# Mutating a nanobody against acylphosphatase

A leucine on a helix of acylphosphatase from Marinobacter nauticus offers a binder a hydrophobic foothold, with lysine and glutamate side chains nearby. Here a nanobody faces that surface. All structures and binding effects below are computed, and none is measured.

Target sequence: MTINRWHLLVSGKVQGVYYRASTEQKARELGLTGWVRNLPDGRVEIVAEGEPLQLKALHEWCHEGPERAVVDEVAAQELPATQEFTDFRTTH

Starting nanobody: QVQLQESGGGLVQPGGSLRLSCAASGSISRILAMGWYRQTPGNQRELVATIDSDGSPYYADSLKGRFTISRENAENTVYLQMNSLKPEDTAIYYCKYIAYDGSGSLGDYWGQGTQVTVSS

Backbone model:
């Protein structure tokens, strides 16, 4: 089983639109672990671990997000997997 | 209903090449990701390669650069070009899509599989 780690930064109208809650739900549906949080600069930050196909699916979903979101960019960076997560949660 | 069909498998000598195709049909509203897996008897399915809508590929390390995943720009089709085939590549190859169906439900869709046999 291949486990990768991706760091995502989501820009646009992405705070106050249920982006974090929707991300948590989608990540769990995809079987991913990690977390999502709001950044002070207005972006949403995501760290996710799991199979590469599921990570690509999350990344693609992030470009759309929940209905009220307006996503300008999803920057992605692959990082070394740590397997430190057991679930996917919203954090601070 | 979303249906996937692989093609292009078969028997090939070591060092040979094959090109696998996977086409999707049915009510797909949006594809999030496509990939190829393979399976030998008694083992779990093993990731081979993935590709997203931007055409960015990922390959399992065990392939040593011998395989290339690609997609058709205007179609729901993914390809796997397999070069320098070895007996160890003998397996059933499956495509997998992660996609929304016509009702907006997210799902994992698997093809039926195509046999690749590399005989010495």
């Amino acid at each position: 089983m291949t486990i990768n780690r991706w760091h995502l930064l989501v820009s646009g109208k992405v705070q106050g639109v249920y982006y974090r809650a929707s991300t948590e739900q989608k990540a769990r549906e995809l079987g991913l672990t990690g977390w999502v949080r709001n950044l002070p600069d207005g972006r949403v930050e995501i760290v996710a671990e799991g199979e590469p196909l599921q990570l690509k699916a999350l990344h693609e979903w992030c470009h759309e997000g929940p209905e009220r979101a307006v996503v300008d960019e999803v920057a992605a960076q692959e990082l070394p997997a740590t397997q430190e997560f057991t679930d996917f949660r919203t954090t601070h | 209903q979303v249906q996937l069909q692989e093609s292009g498998g078969g028997l090939v000598q070591p060092g040979g090449s094959l090109r696998l195709s996977c086409a999707a049909s049915g009510s797909i509203s949006r594809i999030l990701a496509m990939g190829w897996y393979r399976q030998t008897p008694g083992n779990q399915r093993e990731l081979v390669a993935t590709i997203d809508s931007d055409g960015s590929p990922y390959y399992a390390d065990s392939l040593k650069g011998r395989f290339t995943i690609s997609r058709e720009n205007a179609e729901n089709t993914v390809y796997l070009q397999m070069n320098s085939l070895k007996p160890e590549d003998t397996a059933i190859y499956y495509c997998k899509y992660i996609a929304y169906d016509g009702s907006g439900s997210l799902g994992d869709y698997w093809g039926q599989g195509t046999q690749v046999t590399v005989s010495s």

Numbering runs sequentially along each chain, without an antibody scheme. Each variant is made from the best design so far and compared with it.

## Leu32Glu

The nanobody's Leu32, in CDR1, rests against the target's Ala57 and Glu60. What happens if it becomes glutamate?

Prediction: Binding weakens sharply, and no reliable pose emerges. The mutation probably trades hydrophobic contact for repulsion from Glu60.

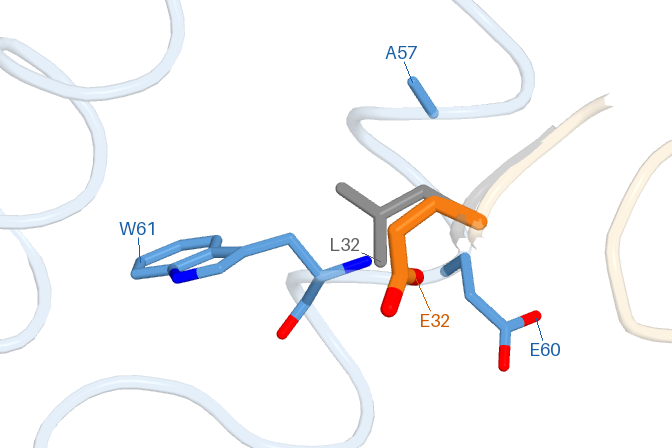
Leu32Glu on the earlier pose near target Ala57, Glu60 and Trp61, with the old side chain gray, the new one orange and target residues blue. In every panel, a dashed line is a polar contact in that particular model; only those that persist from model to model count as bonds in the text.

## Leu32Asn

How does neutral asparagine fare in place of the same leucine, beside target Ala57 and Glu60?

Prediction: This is a far poorer binder, with no dependable placement. Avoiding charge is not enough, which suggests that the leucine's nonpolar surface matters.

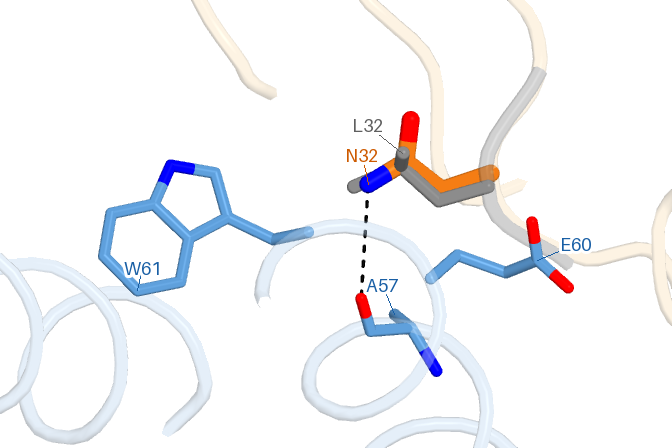
Leu32Asn beside target Ala57, Glu60 and Trp61.

## Ser56Arg

In CDR2, the nanobody's Ser56 hydrogen-bonds through its backbone to target Lys56. What does arginine do here?

Prediction: Binding strengthens, and Ser56Arg is carried forward. The backbone bond persists. Elsewhere, the nanobody's Lys96 gains a hydrogen bond to target Gln54, while its Asp52 loosens against Lys56. The arginine adds no contact itself, so the benefit may be indirect.

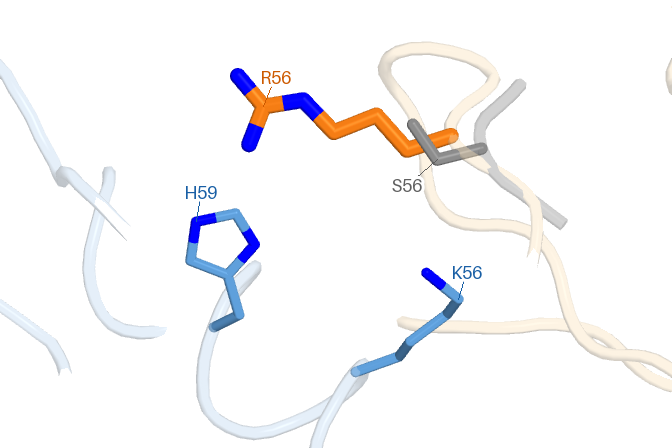
Ser56Arg beside target Lys56 and His59.

## Ile98Leu

The nanobody's Ile98, in CDR3, nestles among target Leu30, Leu53, Gln54 and Ala57. Can its isomer leucine stand in?

Prediction: The complex is greatly destabilized, and its arrangement becomes uncertain. Size and hydrophobicity hardly change, so the fit likely depends on isoleucine branching close to the backbone.

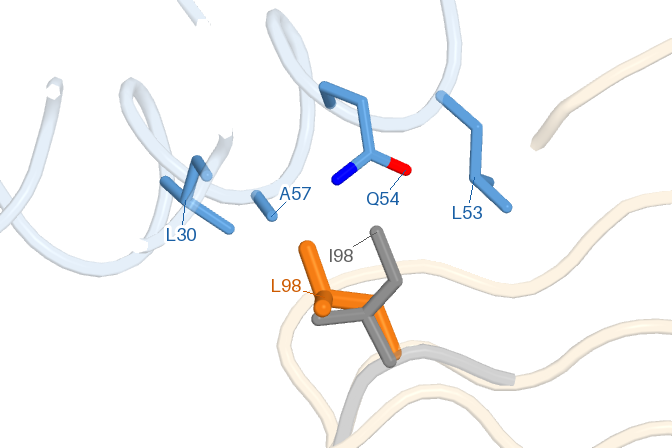
Leu32's neighbour in the interface, Ile98, as Ile98Leu on the earlier pose near target Leu30, Leu53, Gln54 and Ala57.

## Leu32Asn with Arg56 present

The nanobody's Leu32 still lies against target Ala57 and Glu60. How does asparagine fare now that the design carries Arg56?

Prediction: Again binding is much weaker, without a trustworthy pose. The apparent need for a nonpolar side chain remains.

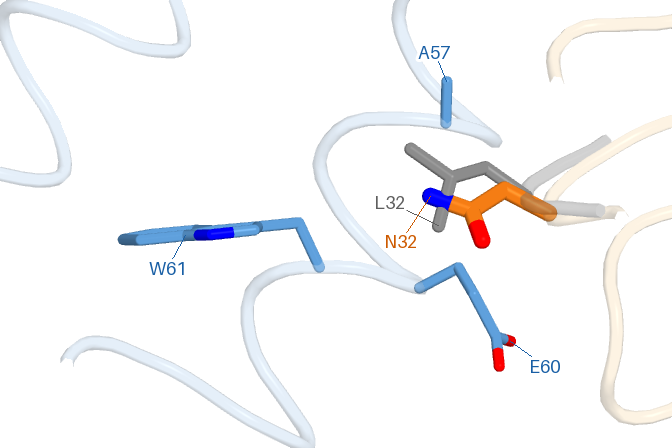
Leu32Asn on the earlier pose near target Ala57, Glu60 and Trp61.

## Asp52Tyr

The nanobody's Asp52, in CDR2, now only grazes target Lys56 and His59. What if tyrosine takes its place?

Prediction: The variant is a much poorer binder and finds no convincing pose. The ring may crowd the helix, and it removes a negative charge near Lys56.

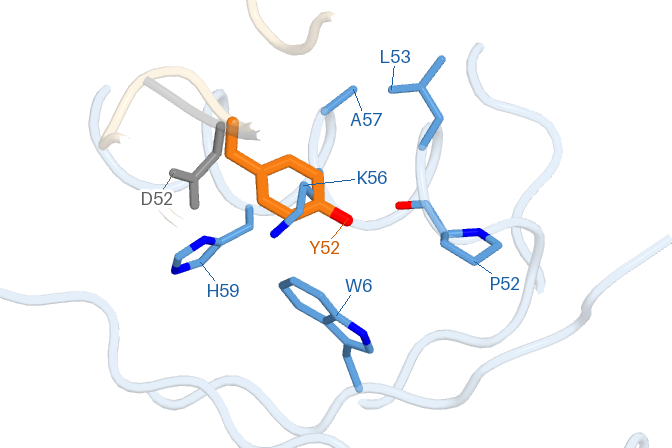
Asp52Tyr on the earlier pose near target Trp6, Pro52, Leu53, Lys56, Ala57 and His59.

## Asp52Glu

Glutamate keeps the charge of the nanobody's Asp52 and extends its reach. How does that affect the faint contact with target Lys56 and His59?

Prediction: Binding falls steeply, leaving the pose unresolved. Charge alone evidently does not suffice, and aspartate's shortness may matter too.

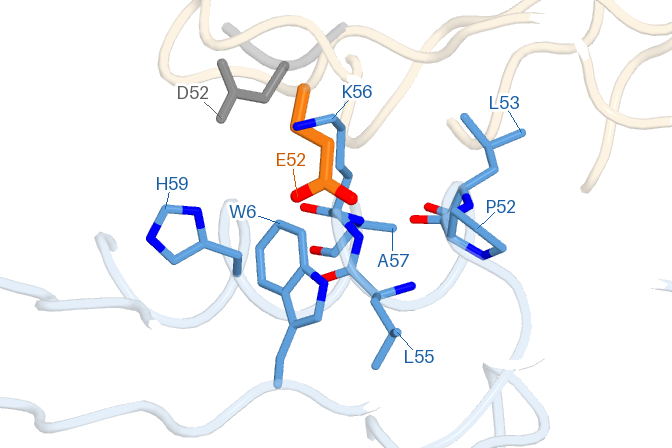
Asp52Glu on the earlier pose near target Trp6, Pro52, Leu53, Lys56 and His59.

## Lys96Glu

At the base of CDR3, the nanobody's Lys96 leans on target Leu53 and hydrogen-bonds to Gln54. What follows from reversing its charge?

Prediction: The mutation strongly destabilizes the complex, and no clear pose forms. Glutamate probably cannot match lysine's long hydrocarbon stem or its hydrogen-bond-donating tip.

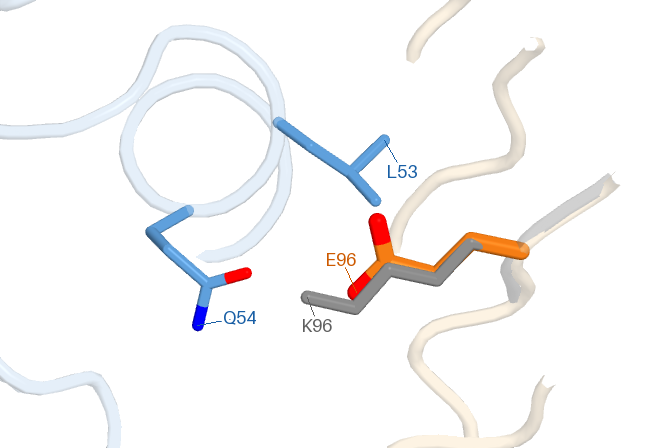
Lys96Glu on the earlier pose near target Leu53 and Gln54.

## Arg56Tyr

The nanobody's Arg56 meets target Lys56 through a backbone hydrogen bond. How does tyrosine compare?

Prediction: Binding is far weaker, and the placement is unreliable. Tyrosine has the same backbone atoms, so the contacts do not explain the loss.

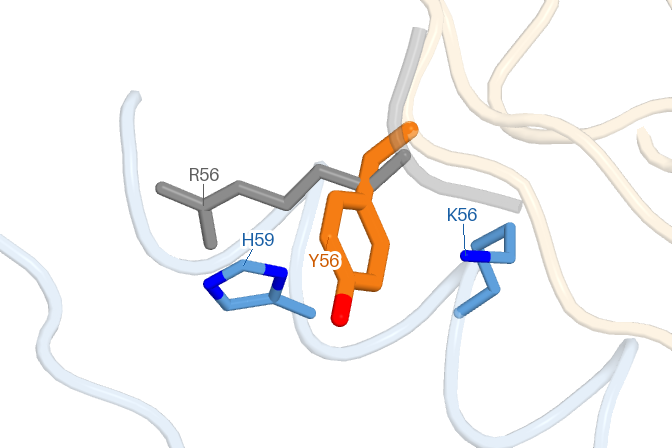
Arg56Tyr beside target Lys56 and His59.

## Asp52Lys

Where the nanobody's Asp52 brushes target Lys56 and His59, what does a positively charged lysine do?

Prediction: This is a poorer binder, and it docks differently. The new lysine touches target Leu30 and Gly31 and forms a salt bridge with Glu51. Its length and charge may suit the original site beside Lys56 badly.

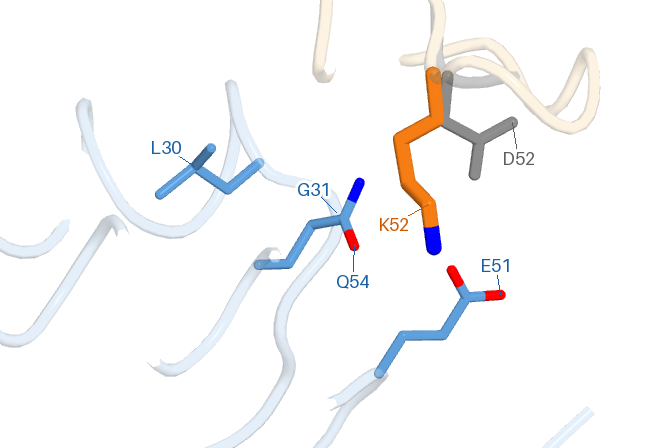
Asp52Lys, with the old binder laid onto the new pose, near target Leu30, Gly31, Glu51 and Gln54.

## Ala33Gly

The nanobody's Ala33, in CDR1, sits against target Leu53, Lys56 and Ala57. What happens when glycine removes its methyl group?

Prediction: Binding weakens greatly, with no settled pose. Glycine may leave a cavity and make the loop more flexible.

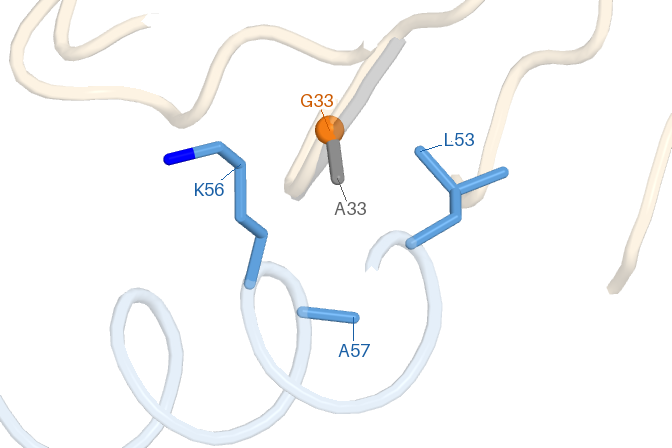
Ala33Gly on the earlier pose near target Leu53, Lys56 and Ala57.

## Ala33Glu

The same alanine touches target Lys56 as well as Leu53 and Ala57. How is a glutamate received there?

Prediction: The complex is much less stable and cannot be placed with confidence. Crowding and a buried charge likely outweigh any attraction to Lys56.

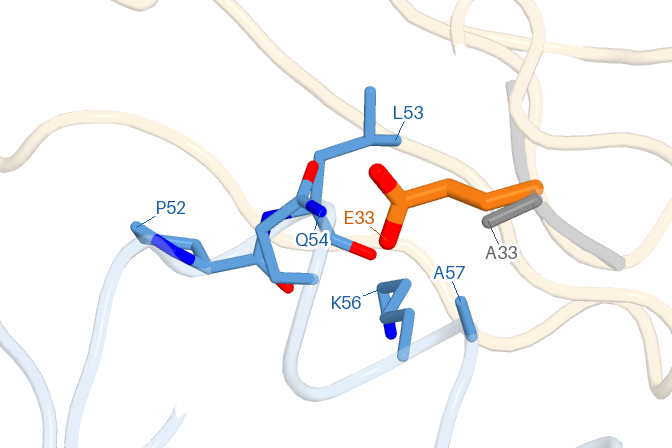
Ala33Glu on the earlier pose near target Pro52, Leu53, Gln54, Lys56 and Ala57.

## Thr50Tyr

The nanobody's Thr50, in CDR2, contacts target Pro52, Leu53 and Lys56. What does a larger, aromatic tyrosine change?

Prediction: The complex is stabilized, and Thr50Tyr joins Ser56Arg in the best design so far. The ring meets the same residues, plausibly covering them more fully.

Nearby, the nanobody's Asp52 packs against Lys56 and forms a salt bridge with it, and its Gln44 hydrogen-bonds to the backbone of target Met1. In exchange, the nanobody's Arg30 loses its bonds to target Glu60, and its Ala33 parts from Lys56.

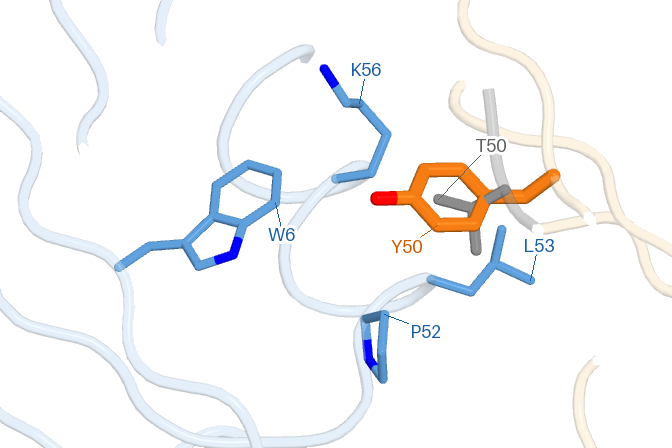
Thr50Tyr beside target Trp6, Pro52, Leu53 and Lys56.

## Ser53Thr

The nanobody's Ser53, in CDR2, hydrogen-bonds to target Glu60. What difference does threonine's extra methyl group make?

Prediction: Binding is essentially unchanged, so serine stays. Threonine keeps the bond and also presses against Glu60, while the nanobody's Ile98 regains contact with target Leu30. The shared hydroxyl may be what counts.

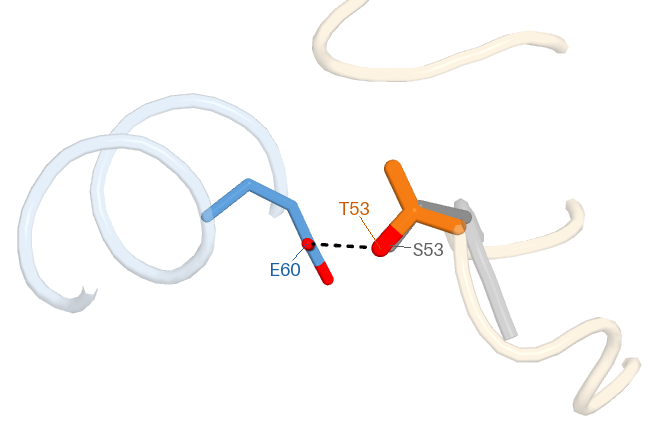
Ser53Thr beside target Glu60.

## Asp52Arg

The nanobody's Asp52 now pairs with target Lys56 but also lies near the like-charged Glu60. How does arginine fare between them?

Prediction: Binding weakens drastically, and no credible pose remains. Arginine is long and cannot form the salt bridge to Lys56. Every substitution tried here fits a preference for a short acidic side chain.

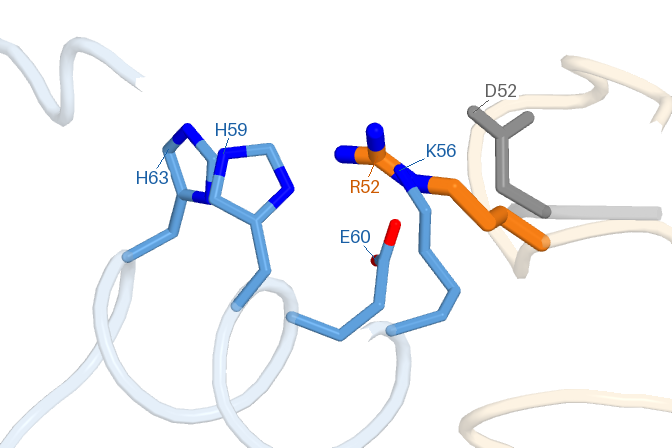
Asp52Arg on the earlier pose near target Lys56, His59, Glu60 and His63.

## Tyr50His

The nanobody's Tyr50 covers target Pro52, Leu53 and Lys56. Can histidine's ring do the same job?

Prediction: The variant is a far poorer binder. Histidine touches the same residues, and the nanobody's Ala33 even regains Lys56, so the contacts alone do not explain it. A more polar, ionizable ring may suit this largely nonpolar patch less well.

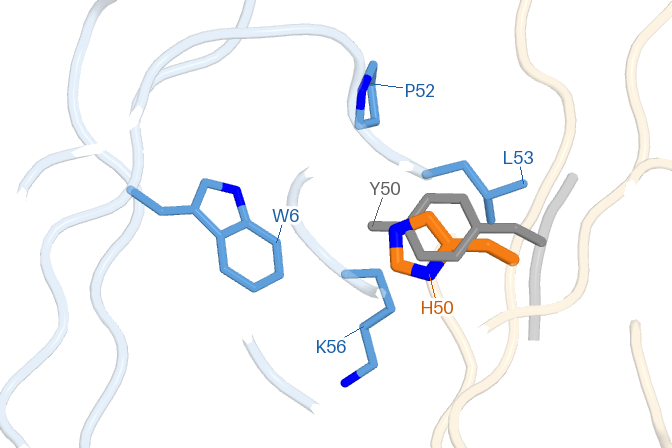
Tyr50His beside target Trp6, Pro52, Leu53 and Lys56.

## Ile98Phe

The nanobody's Ile98 currently rests on target Leu53, Gln54 and Ala57. What does phenylalanine bring?

Prediction: The mutation severely destabilizes the complex, leaving its geometry in doubt. As with leucine, hydrophobicity seems unable to compensate for a different shape.

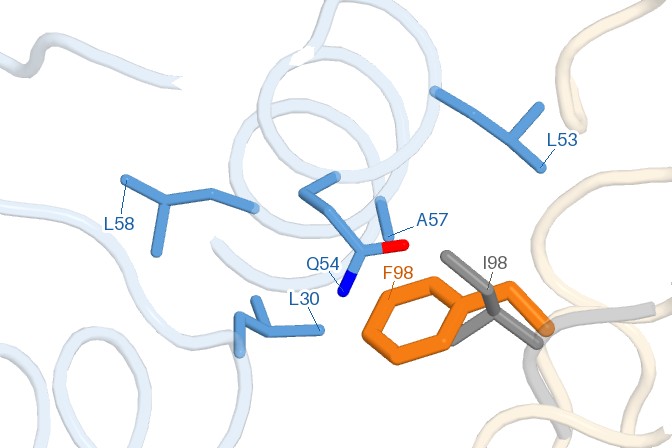
Ile98Phe on the earlier pose near target Leu30, Leu53, Gln54, Ala57 and Leu58.

## Ala33Tyr

The nanobody's Ala33 now touches just target Leu53. How does tyrosine fit?

Prediction: Binding is much weaker, with no reliable docking. Together with glycine and glutamate, this suggests a space sized for a methyl group.

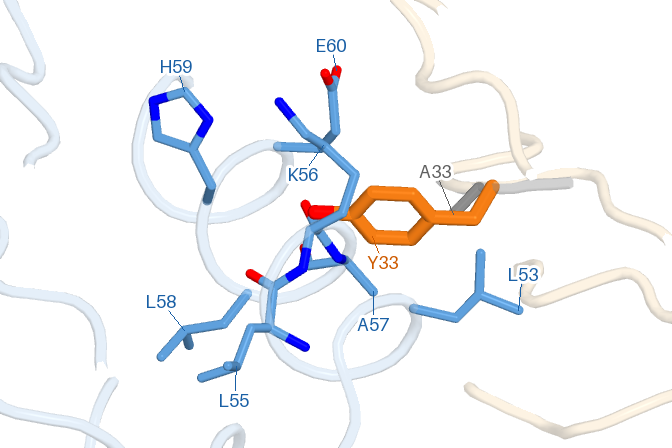
Ala33Tyr on the earlier pose near target Leu53, Lys56, Ala57, His59 and Glu60.

## Ile98Trp

What if tryptophan replaces the nanobody's Ile98 against target Leu53, Gln54 and Ala57?

Prediction: This is a much poorer binder, again lacking a dependable pose. The broad ring probably overfills a spot that suits compact isoleucine.

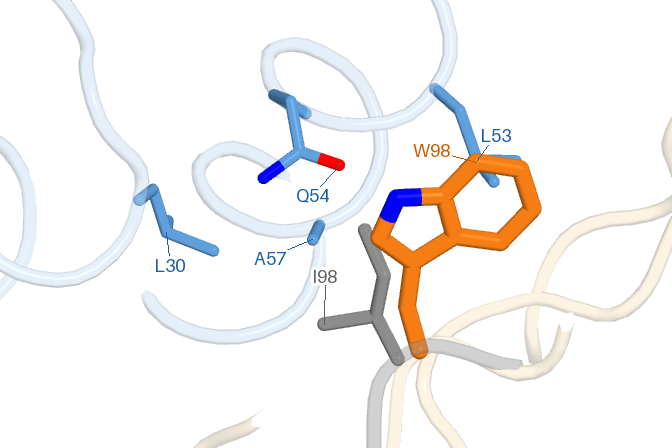
Ile98Trp on the earlier pose near target Leu30, Leu53, Gln54 and Ala57.

## The resulting design

The best design overall carries Ser56Arg and Thr50Tyr. It is a far better predicted binder than the start, although its modelled interface is only moderately certain.

Final nanobody: QVQLQESGGGLVQPGGSLRLSCAASGSISRILAMGWYRQTPGNQRELVAYIDSDGRPYYADSLKGRFTISRENAENTVYLQMNSLKPEDTAIYYCKYIAYDGSGSLGDYWGQGTQVTVSS

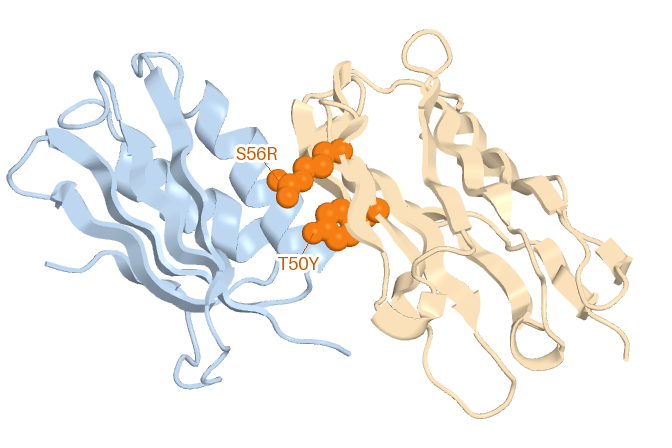
The final complex, with the target pale blue, the nanobody pale orange and the side chains that differ from the start as orange spheres.

## What this target wants from a binder

The predictions favor close, well-shaped packing around target Leu53 and its neighbours Pro52 and Ala57. On the nanobody, that means leucine at 32, alanine at 33, tyrosine at 50 and isoleucine at 98.

Around this core, they favor polar partners on the nanobody: a short aspartate at 52 for target Lys56, serine or threonine at 53 for target Glu60, and lysine at 96 for target Gln54. Arginine is preferred at nanobody position 56, though it makes no clear contact in the final model.

They disfavor polar replacements at nanobody position 32, shrinking or enlarging 33, histidine at 50, longer side chains at 52, tyrosine at 56, glutamate at 96, and leucine or aromatic rings at 98. Even conservative swaps can greatly weaken predicted binding, so shape deserves as much attention as chemical class.